User: How does a binder grip a site that combines an exposed strand backbone with a helix bearing both leucines and acids? The target is the cyanobacterial nitrogen regulatory protein P-II, and the binder is a nanobody.

Target: MFESPHPSLQTVKKVDIIVSHALLEETLSVLDVVGVSGYTVLGNASGKGDRGLSRDDLDCDYSGNYIMTVCNSDEQLNRLIDKIQPFLKKAGGIFVVTTAQWLTH

Starting nanobody: QVQLQESGGGLVMTGGSLRLSCAVSGRTSGVILMAWFRQAPGKEREFVSGMLWYGARTYSADSVKDRFTISRDKTKNTVYLQMNSLKPEDTAVYYCAASLTYSSPGYGSEDLYDYWGQGTQVTVSS

Predicted complex (target, then binder):
Amino acid sequence: MFESPHPSLQTVKKVDIIVSHALLEETLSVLDVVGVSGYTVLGNASGKGDRGLSRDDLDCDYSGNYIMTVCNSDEQLNRLIDKIQPFLKKAGGIFVVTTAQWLTH
Amino acid sequence: QVQLQESGGGLVMTGGSLRLSCAVSGRTSGVILMAWFRQAPGKEREFVSGMLWYGARTYSADSVKDRFTISRDKTKNTVYLQMNSLKPEDTAVYYCAASLTYSSPGYGSEDLYDYWGQGTQVTVSS
Repeated sequence: MFESPHPSLQTVKKVDIIVSHALLEETLSVLDVVGVSGYTVLGNASGKGDRGLSRDDLDCDYSGNYIMTVCNSDEQLNRLIDKIQPFLKKAGGIFVVTTAQWLTH
Repeated sequence: QVQLQESGGGLVMTGGSLRLSCAVSGRTSGVILMAWFRQAPGKEREFVSGMLWYGARTYSADSVKDRFTISRDKTKNTVYLQMNSLKPEDTAVYYCAASLTYSSPGYGSEDLYDYWGQGTQVTVSS
């Protein structure tokens, strides 16, 4: 258990998402509907994931986008999970939640 | 390095149309956001329109959103700006720009774009 060390730091839930390029638009629409304050997307992210069977390569690459956003409440985070989980289950991808400190400015 | 080459500028009458092209070449892996900016004489460069490299999501400045359309030809690595109903205030040098990151908010800030073309002049006469 920790107290915030600086008054400009706010405890938030950091959310890291990796989806295929084809799912980027739908993922961003979910973020818009949930009303996150902002997000950042990297243009290319490579790796191995659970979608490899559709590619049938020995070097099964997953090419997609990394998205980072922040949720300021458990309610916002729960809405995001509820909206994104069904299509991640169908299409694959990564969704990771970390408790973090956000610098307000 | 990403190289960007604009073409299609010129002189056009008020109410006319032009289509600008931006050829994208070089190390294009990782490009996520393409945009058009413009700079009129004596003014700062301003965001016109942008699109994500993946998907169909587009953005336009309010002053042009009903008249200008950004698009992409996936097979030619080319981005277009269709400009309709042109007005004298649209006179500017138009620049194509590219970024390896996309932030919302923030996509309209020229500081977020690392790759720029040389620009193409559009002149709209009365």

Model: It must cover greasy surface while satisfying the polar groups nearby. Every structure and effect here is predicted, and none is measured. Numbering is sequential, not an antibody scheme.

The binder's CDR3 residues Leu100, Tyr102 and Ser104 pair backbones with target Gly43, Val41 and Tyr39, while CDR2 faces the helix. Each design is compared with the parent, the best so far.

User: Predict how Ala56→Ser/Thr101→Val shifts affinity.

Model: Upward; predicted affinity rises. In CDR2, Ser56 keeps the backbone hydrogen bond to target Glu25 and adds one through its hydroxyl. Val101 rests on target Leu42 as threonine does, but is wholly nonpolar, which may suit a leucine better. Either could help, and this becomes the parent.

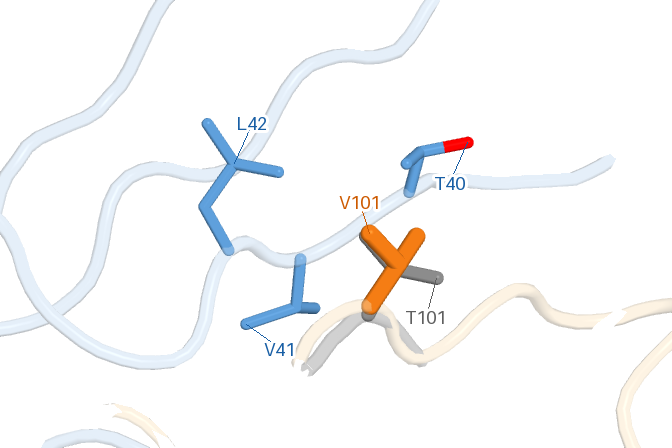
Thr101→Val by target Thr40, Val41 and Leu42, with the old side chain gray, the new orange and the target blue. Throughout, dashed lines are the polar contacts of just the one model drawn; the text counts only contacts that most of the models share.

User: Which direction does binding move with Ser56→Asp/Leu100→Phe/Ser109→Arg?

Model: Nowhere; predicted binding stays about flat, so the parent stands. Asp56 trades the hydroxyl's bond for a like charge beside target Glu25. Phe100 keeps the backbone bond to target Gly43, and position 109 has no lasting contact either way.

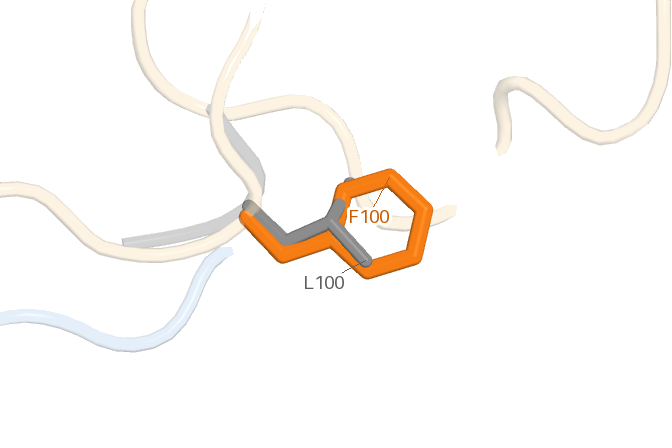
Leu100→Phe, with no target residue near enough to draw.

User: Weaker or stronger: the binder with Leu52→Lys/Gly55→Leu?

Model: Much weaker, by prediction. In the parent, these CDR2 positions graze target Leu24, Leu28 and Glu25. The new design cannot be placed reliably, so a penalty for putting lysine's charge beside leucines is only a guess.

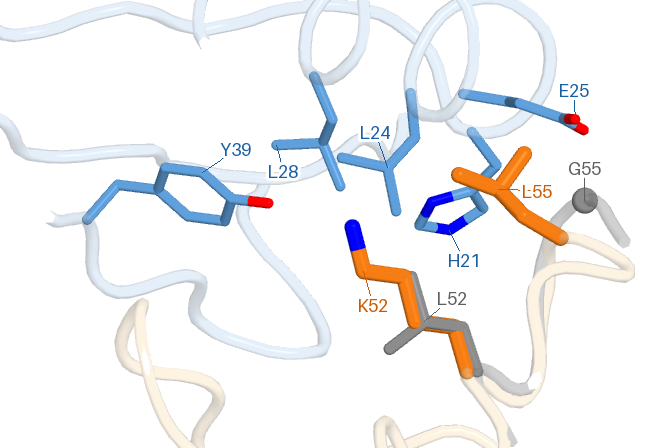
Leu52→Lys/Gly55→Leu laid onto the parent's pose, by target Leu24, Glu25 and Leu28.

User: Predict the shift with Leu52→Ile/Ser56→Asp/Ser103→Asp.

Model: Downward; affinity is expected to drop. Ile52 still only brushes the target leucines, and Asp103 keeps serine's bond to target Thr40. Asp56 loses both bonds to target Glu25, perhaps because the acids repel.

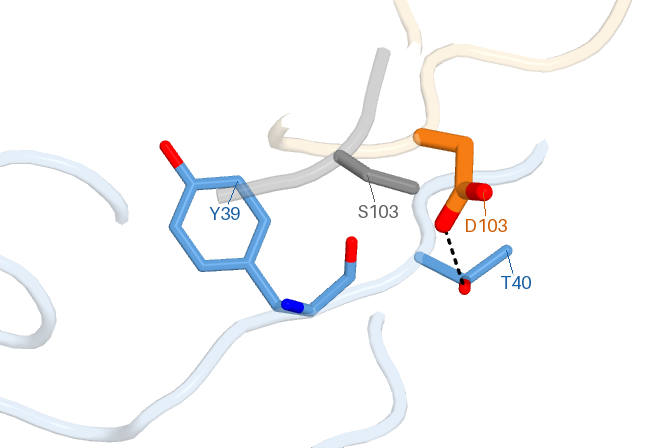
Ser103→Asp by target Tyr39 and Thr40.

User: Where does binding move with Ser29→Asn/Gly55→Ser/Arg57→Ser?

Model: Far downward in the prediction. Arg57 lies across target Leu28, salt-bridges Asp32 and hydrogen-bonds Tyr39. Serine does none of this, plausibly the main cost. In CDR1, Asn29 loses serine's bond to target Asn44, while Ser55 stays marginal. Binder Ser56 and Tyr102 also shed contacts, and gains such as a bridge from Lys74 to target Glu25 do not compensate.

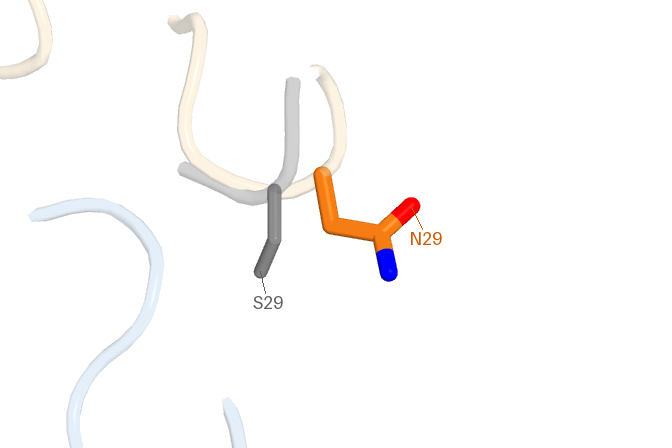
Ser29→Asn, with the old binder laid onto the new pose.

User: Weaker or stronger with Gly30→Leu/Tyr102→Leu/Ser104→Lys?

Model: Weaker, as modelled. Leu102 keeps the strand packing, but both it and Arg57 lose hydrogen bonds to target Tyr39. Leu30 gives up glycine's faint contact with target Gly43 and Asn44. These losses may outweigh Lys104's new salt bridge to target Asp32.

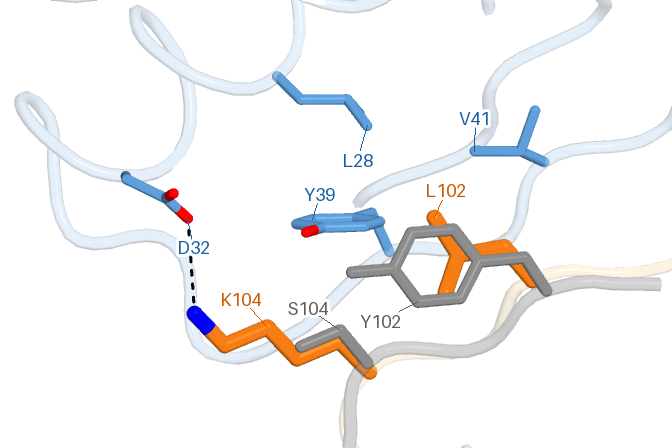
Tyr102→Leu/Ser104→Lys by target Leu28, Asp32, Tyr39 and Val41.

User: Predict the direction for Gly30→Arg/Leu52→Phe.

Model: Downward; computed affinity falls sharply. Both original residues only skim the target, and their larger replacements may not fit. With no dependable structure for this complex, contacts cannot settle the cause.

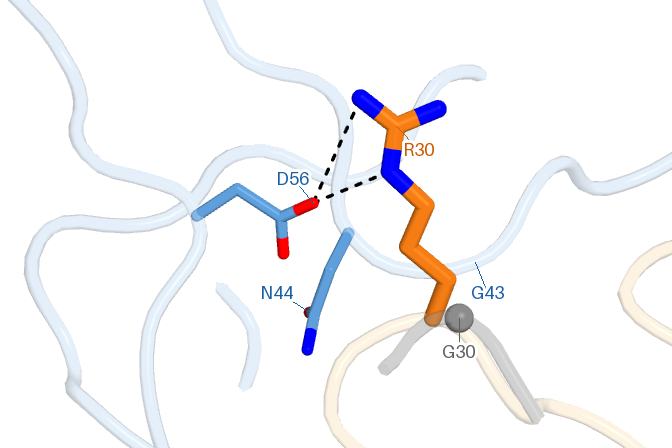
Gly30→Arg by target Gly43, Asn44 and Asp56.

User: Which way does binding go with Tyr54→His/Ser104→Trp/Pro105→Thr?

Model: Steeply downward, by prediction. In the parent, Tyr54 rests against target His21 and Leu24, Ser104 pairs with target Tyr39, and Pro105 skims target Ser37 and Gly38. Tryptophan might crowd the strand pairing, but the new arrangement is too uncertain to tell.

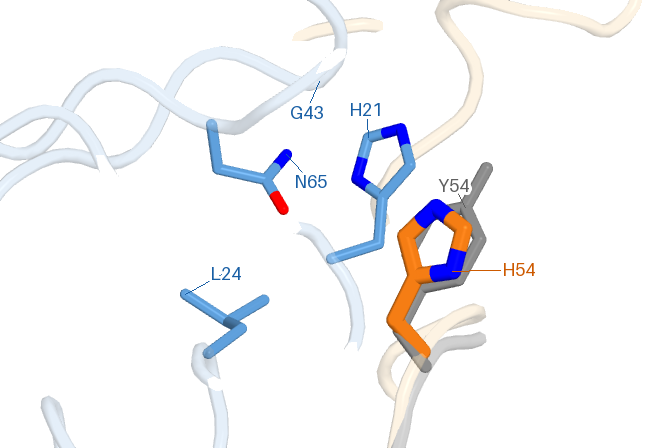
Tyr54→His by target His21, Leu24, Gly43 and Asn65.

User: Weaker or stronger with Ser29→Tyr/Gly30→Ser?

Model: Predicted weaker. Binder Ser29 hydrogen-bonds target Asn44, whereas tyrosine merely brushes that loop, and Ser30 adds nothing over glycine. Losing a bond without gaining packing may explain it.

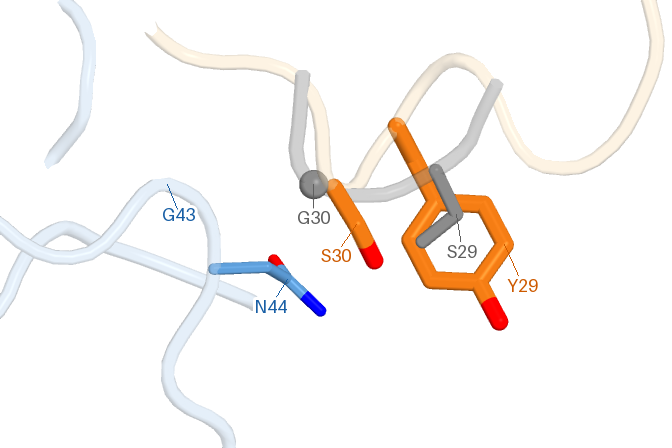
Ser29→Tyr/Gly30→Ser by target Gly43 and Asn44.

User: Predict how Gly55→Leu/Tyr102→Phe/Pro105→Asn shifts affinity.

Model: Upward; modelled affinity rises. Leu55 covers target Leu24 and Glu25, where glycine offers almost nothing. Phe102 keeps the strand contacts but lacks the hydroxyl bond to target Tyr39. Asn105, unlike proline, hydrogen-bonds the backbone of target Ser37.

Target Glu25 also changes partners, releasing Ser56 and salt-bridging Arg57, which lets go of target Tyr39. This becomes the parent, and Leu55's presence points suspicion at Lys52 in their earlier pairing.

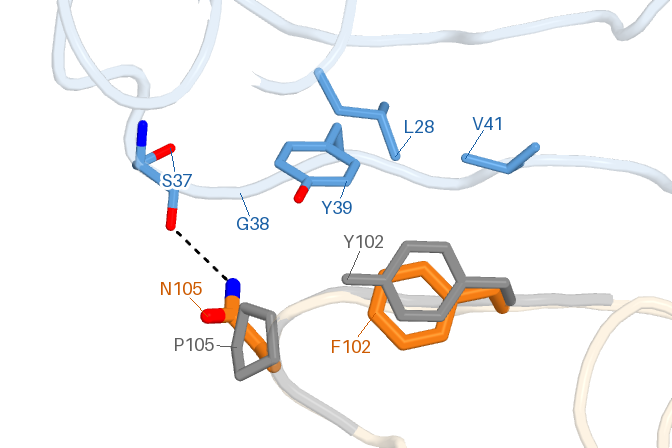
Tyr102→Phe/Pro105→Asn by target Ser37, Gly38, Tyr39 and Val41.

User: Which direction with Ser29→His/Tyr54→Arg/Asn105→Pro?

Model: Downward for predicted binding. The binder shifts, with His29 reaching target Ala45 and Arg54 adding a bond to target His21 and contact with Leu58. However, Pro105 forfeits the bond to target Ser37, and Ser104 loses one to target Tyr39, which may matter more.

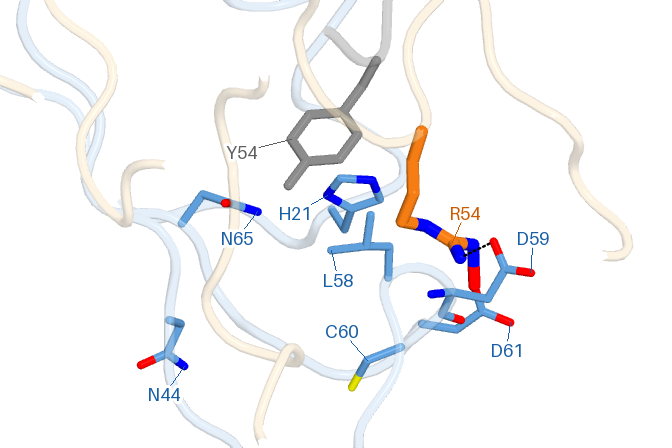
Tyr54→Arg by target His21, Leu58 and their neighbors.

User: Weaker or stronger with Arg57→Asn/Leu100→Phe/Asn105→Thr?

Model: Far weaker, as computed. Short, neutral Asn57 loses all of arginine's contacts, including bridges to target Glu25 and Asp32. Phe100 and Thr105 lose the bonds to target Gly43 and Ser37, so the cost may be shared.

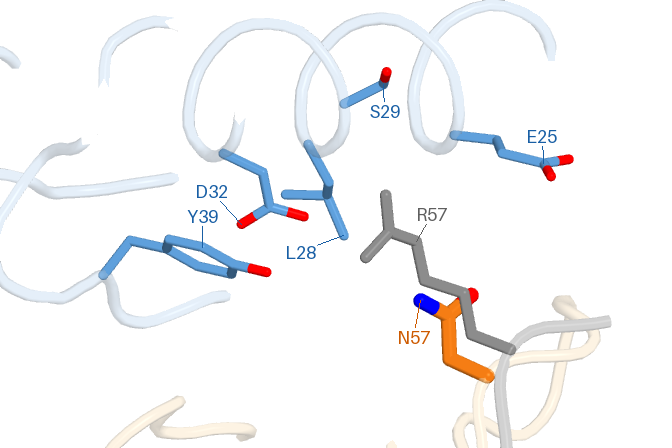
Arg57→Asn by target Glu25, Leu28 and Asp32.

User: Predict the shift with Leu55→Gly/Phe102→Tyr/Gly108→Ser.

Model: Neither direction; expected affinity is about unchanged, and the parent stays. Leu55's packing and Arg57's bridge to target Glu25 go, but Ser56 regains its bonds to that acid and Tyr54 bonds to target His21, perhaps balancing the loss. Tyr102 packs like phenylalanine, and position 108 remains unengaged.

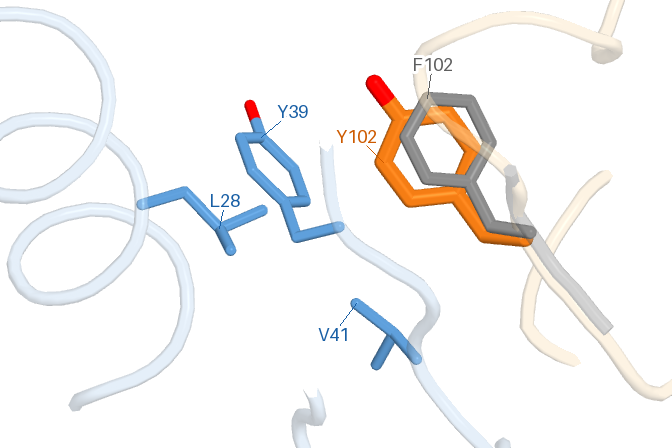
Phe102→Tyr by target Leu28, Tyr39 and Val41.

User: Where does binding move with Gly30→Asn/Arg57→Ile/Asn105→Thr?

Model: Far downward, by prediction. The binder shifts and Asn30 gains a bond to target Asn44, but Ile57 holds nothing and Thr105 loses the bond to target Ser37. A greasy side chain apparently cannot replace arginine between two acids.

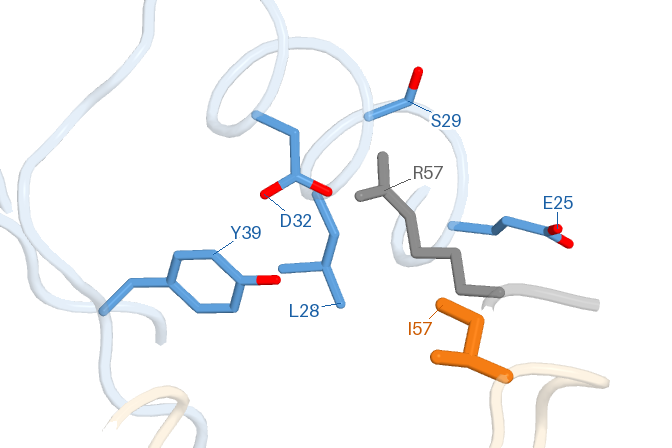
Arg57→Ile by target Glu25, Leu28 and Asp32.

User: Weaker or stronger with Arg57→Asn/Val101→Glu/Asn105→Tyr?

Model: Predicted much weaker. Asn57 hydrogen-bonds target Asp32 but cannot form arginine's salt bridges, and Glu101 puts a charge against target Leu42. In a shifted pose, Tyr105 engages target Ser37, Gly38 and Trp102, while binder Phe102 and Ser104 lose strand packing. Arginine's removal is again a likely contributor.

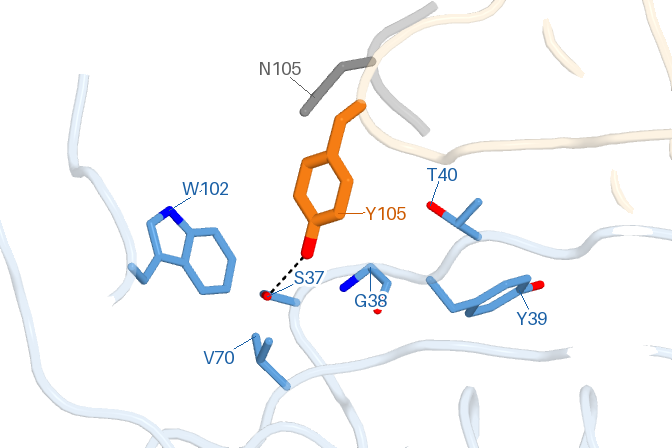
Asn105→Tyr by target Ser37, Gly38 and Trp102, with the old binder laid onto the new pose.

User: Predict the direction for Leu52→Met/Leu100→Asn/Ser103→Asp.

Model: Upward; computed affinity rises. Met52 settles against target Leu28 and Val41, perhaps because an unbranched chain reaches further than leucine. Asp103 bonds to target Thr40, which the parent's serine does not, and Asn100 keeps the backbone bond to target Gly43. Arg57 also regains target Tyr39. All three swaps carry forward.

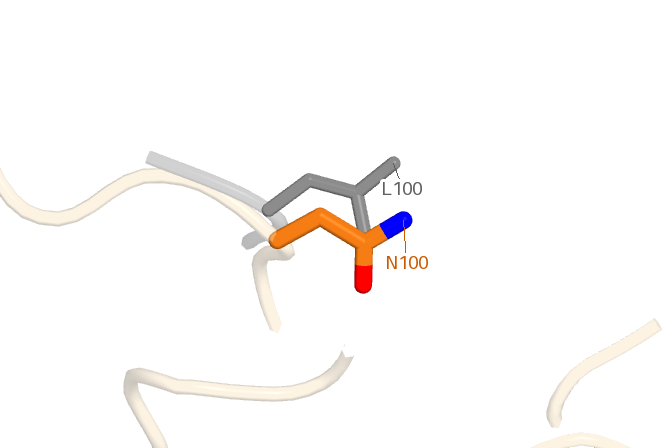
Leu100→Asn, with no target residue near enough to draw.

User: Which way does binding move with Gly30→Pro/Tyr54→Glu?

Model: Nowhere; it is predicted to stay about level, so the parent remains. Pro30 still grazes target Gly43, and Glu54 lies against target His21 as tyrosine does, suggesting that contact needs no ring.

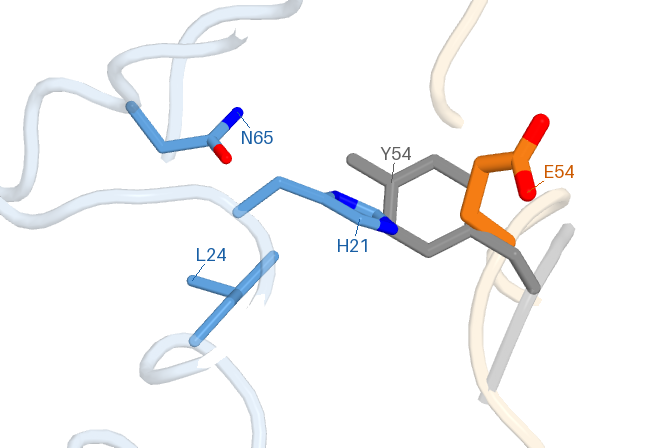
Tyr54→Glu by target His21, Leu24 and Asn65.

User: Which design is best overall?

Model: The one carrying Leu52→Met/Gly55→Leu/Ala56→Ser/Leu100→Asn/Thr101→Val/Tyr102→Phe/Ser103→Asp/Pro105→Asn. It is predicted to bind far better than the start, with a confidently modelled interface.

Its sequence: QVQLQESGGGLVMTGGSLRLSCAVSGRTSGVILMAWFRQAPGKEREFVSGMMWYLSRTYSADSVKDRFTISRDKTKNTVYLQMNSLKPEDTAVYYCAASNVFDSNGYGSEDLYDYWGQGTQVTVSS

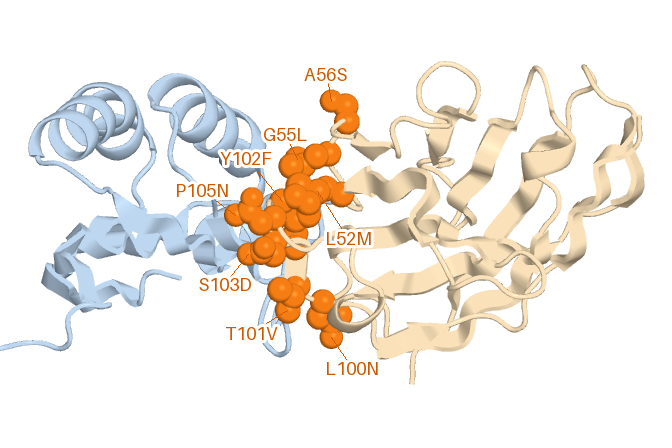
The final complex, target pale blue and binder pale orange, with changed side chains as orange spheres.

User: What does this target want from a binder?

Model: Because the swaps come in groups, individual preferences are inferences. At the helix, the predictions favor binder Arg57 spanning target Glu25 and Asp32, with flexible, nonpolar Met52 on target Leu28. Leu55 adds packing, though glycine with a hydrogen-bonded Ser56 fares similarly.

Along the strand, they favor backbone pairing through binder positions 100, 102 and 104, with nonpolar Val101, an aromatic ring at 102 and a small serine at 104. Polar Asp103 and Asn105 supply bonds to target Thr40 and Ser37.

The predictions argue most consistently against replacing Arg57, and more tentatively against a charge or ring at 52 and bulk at 104.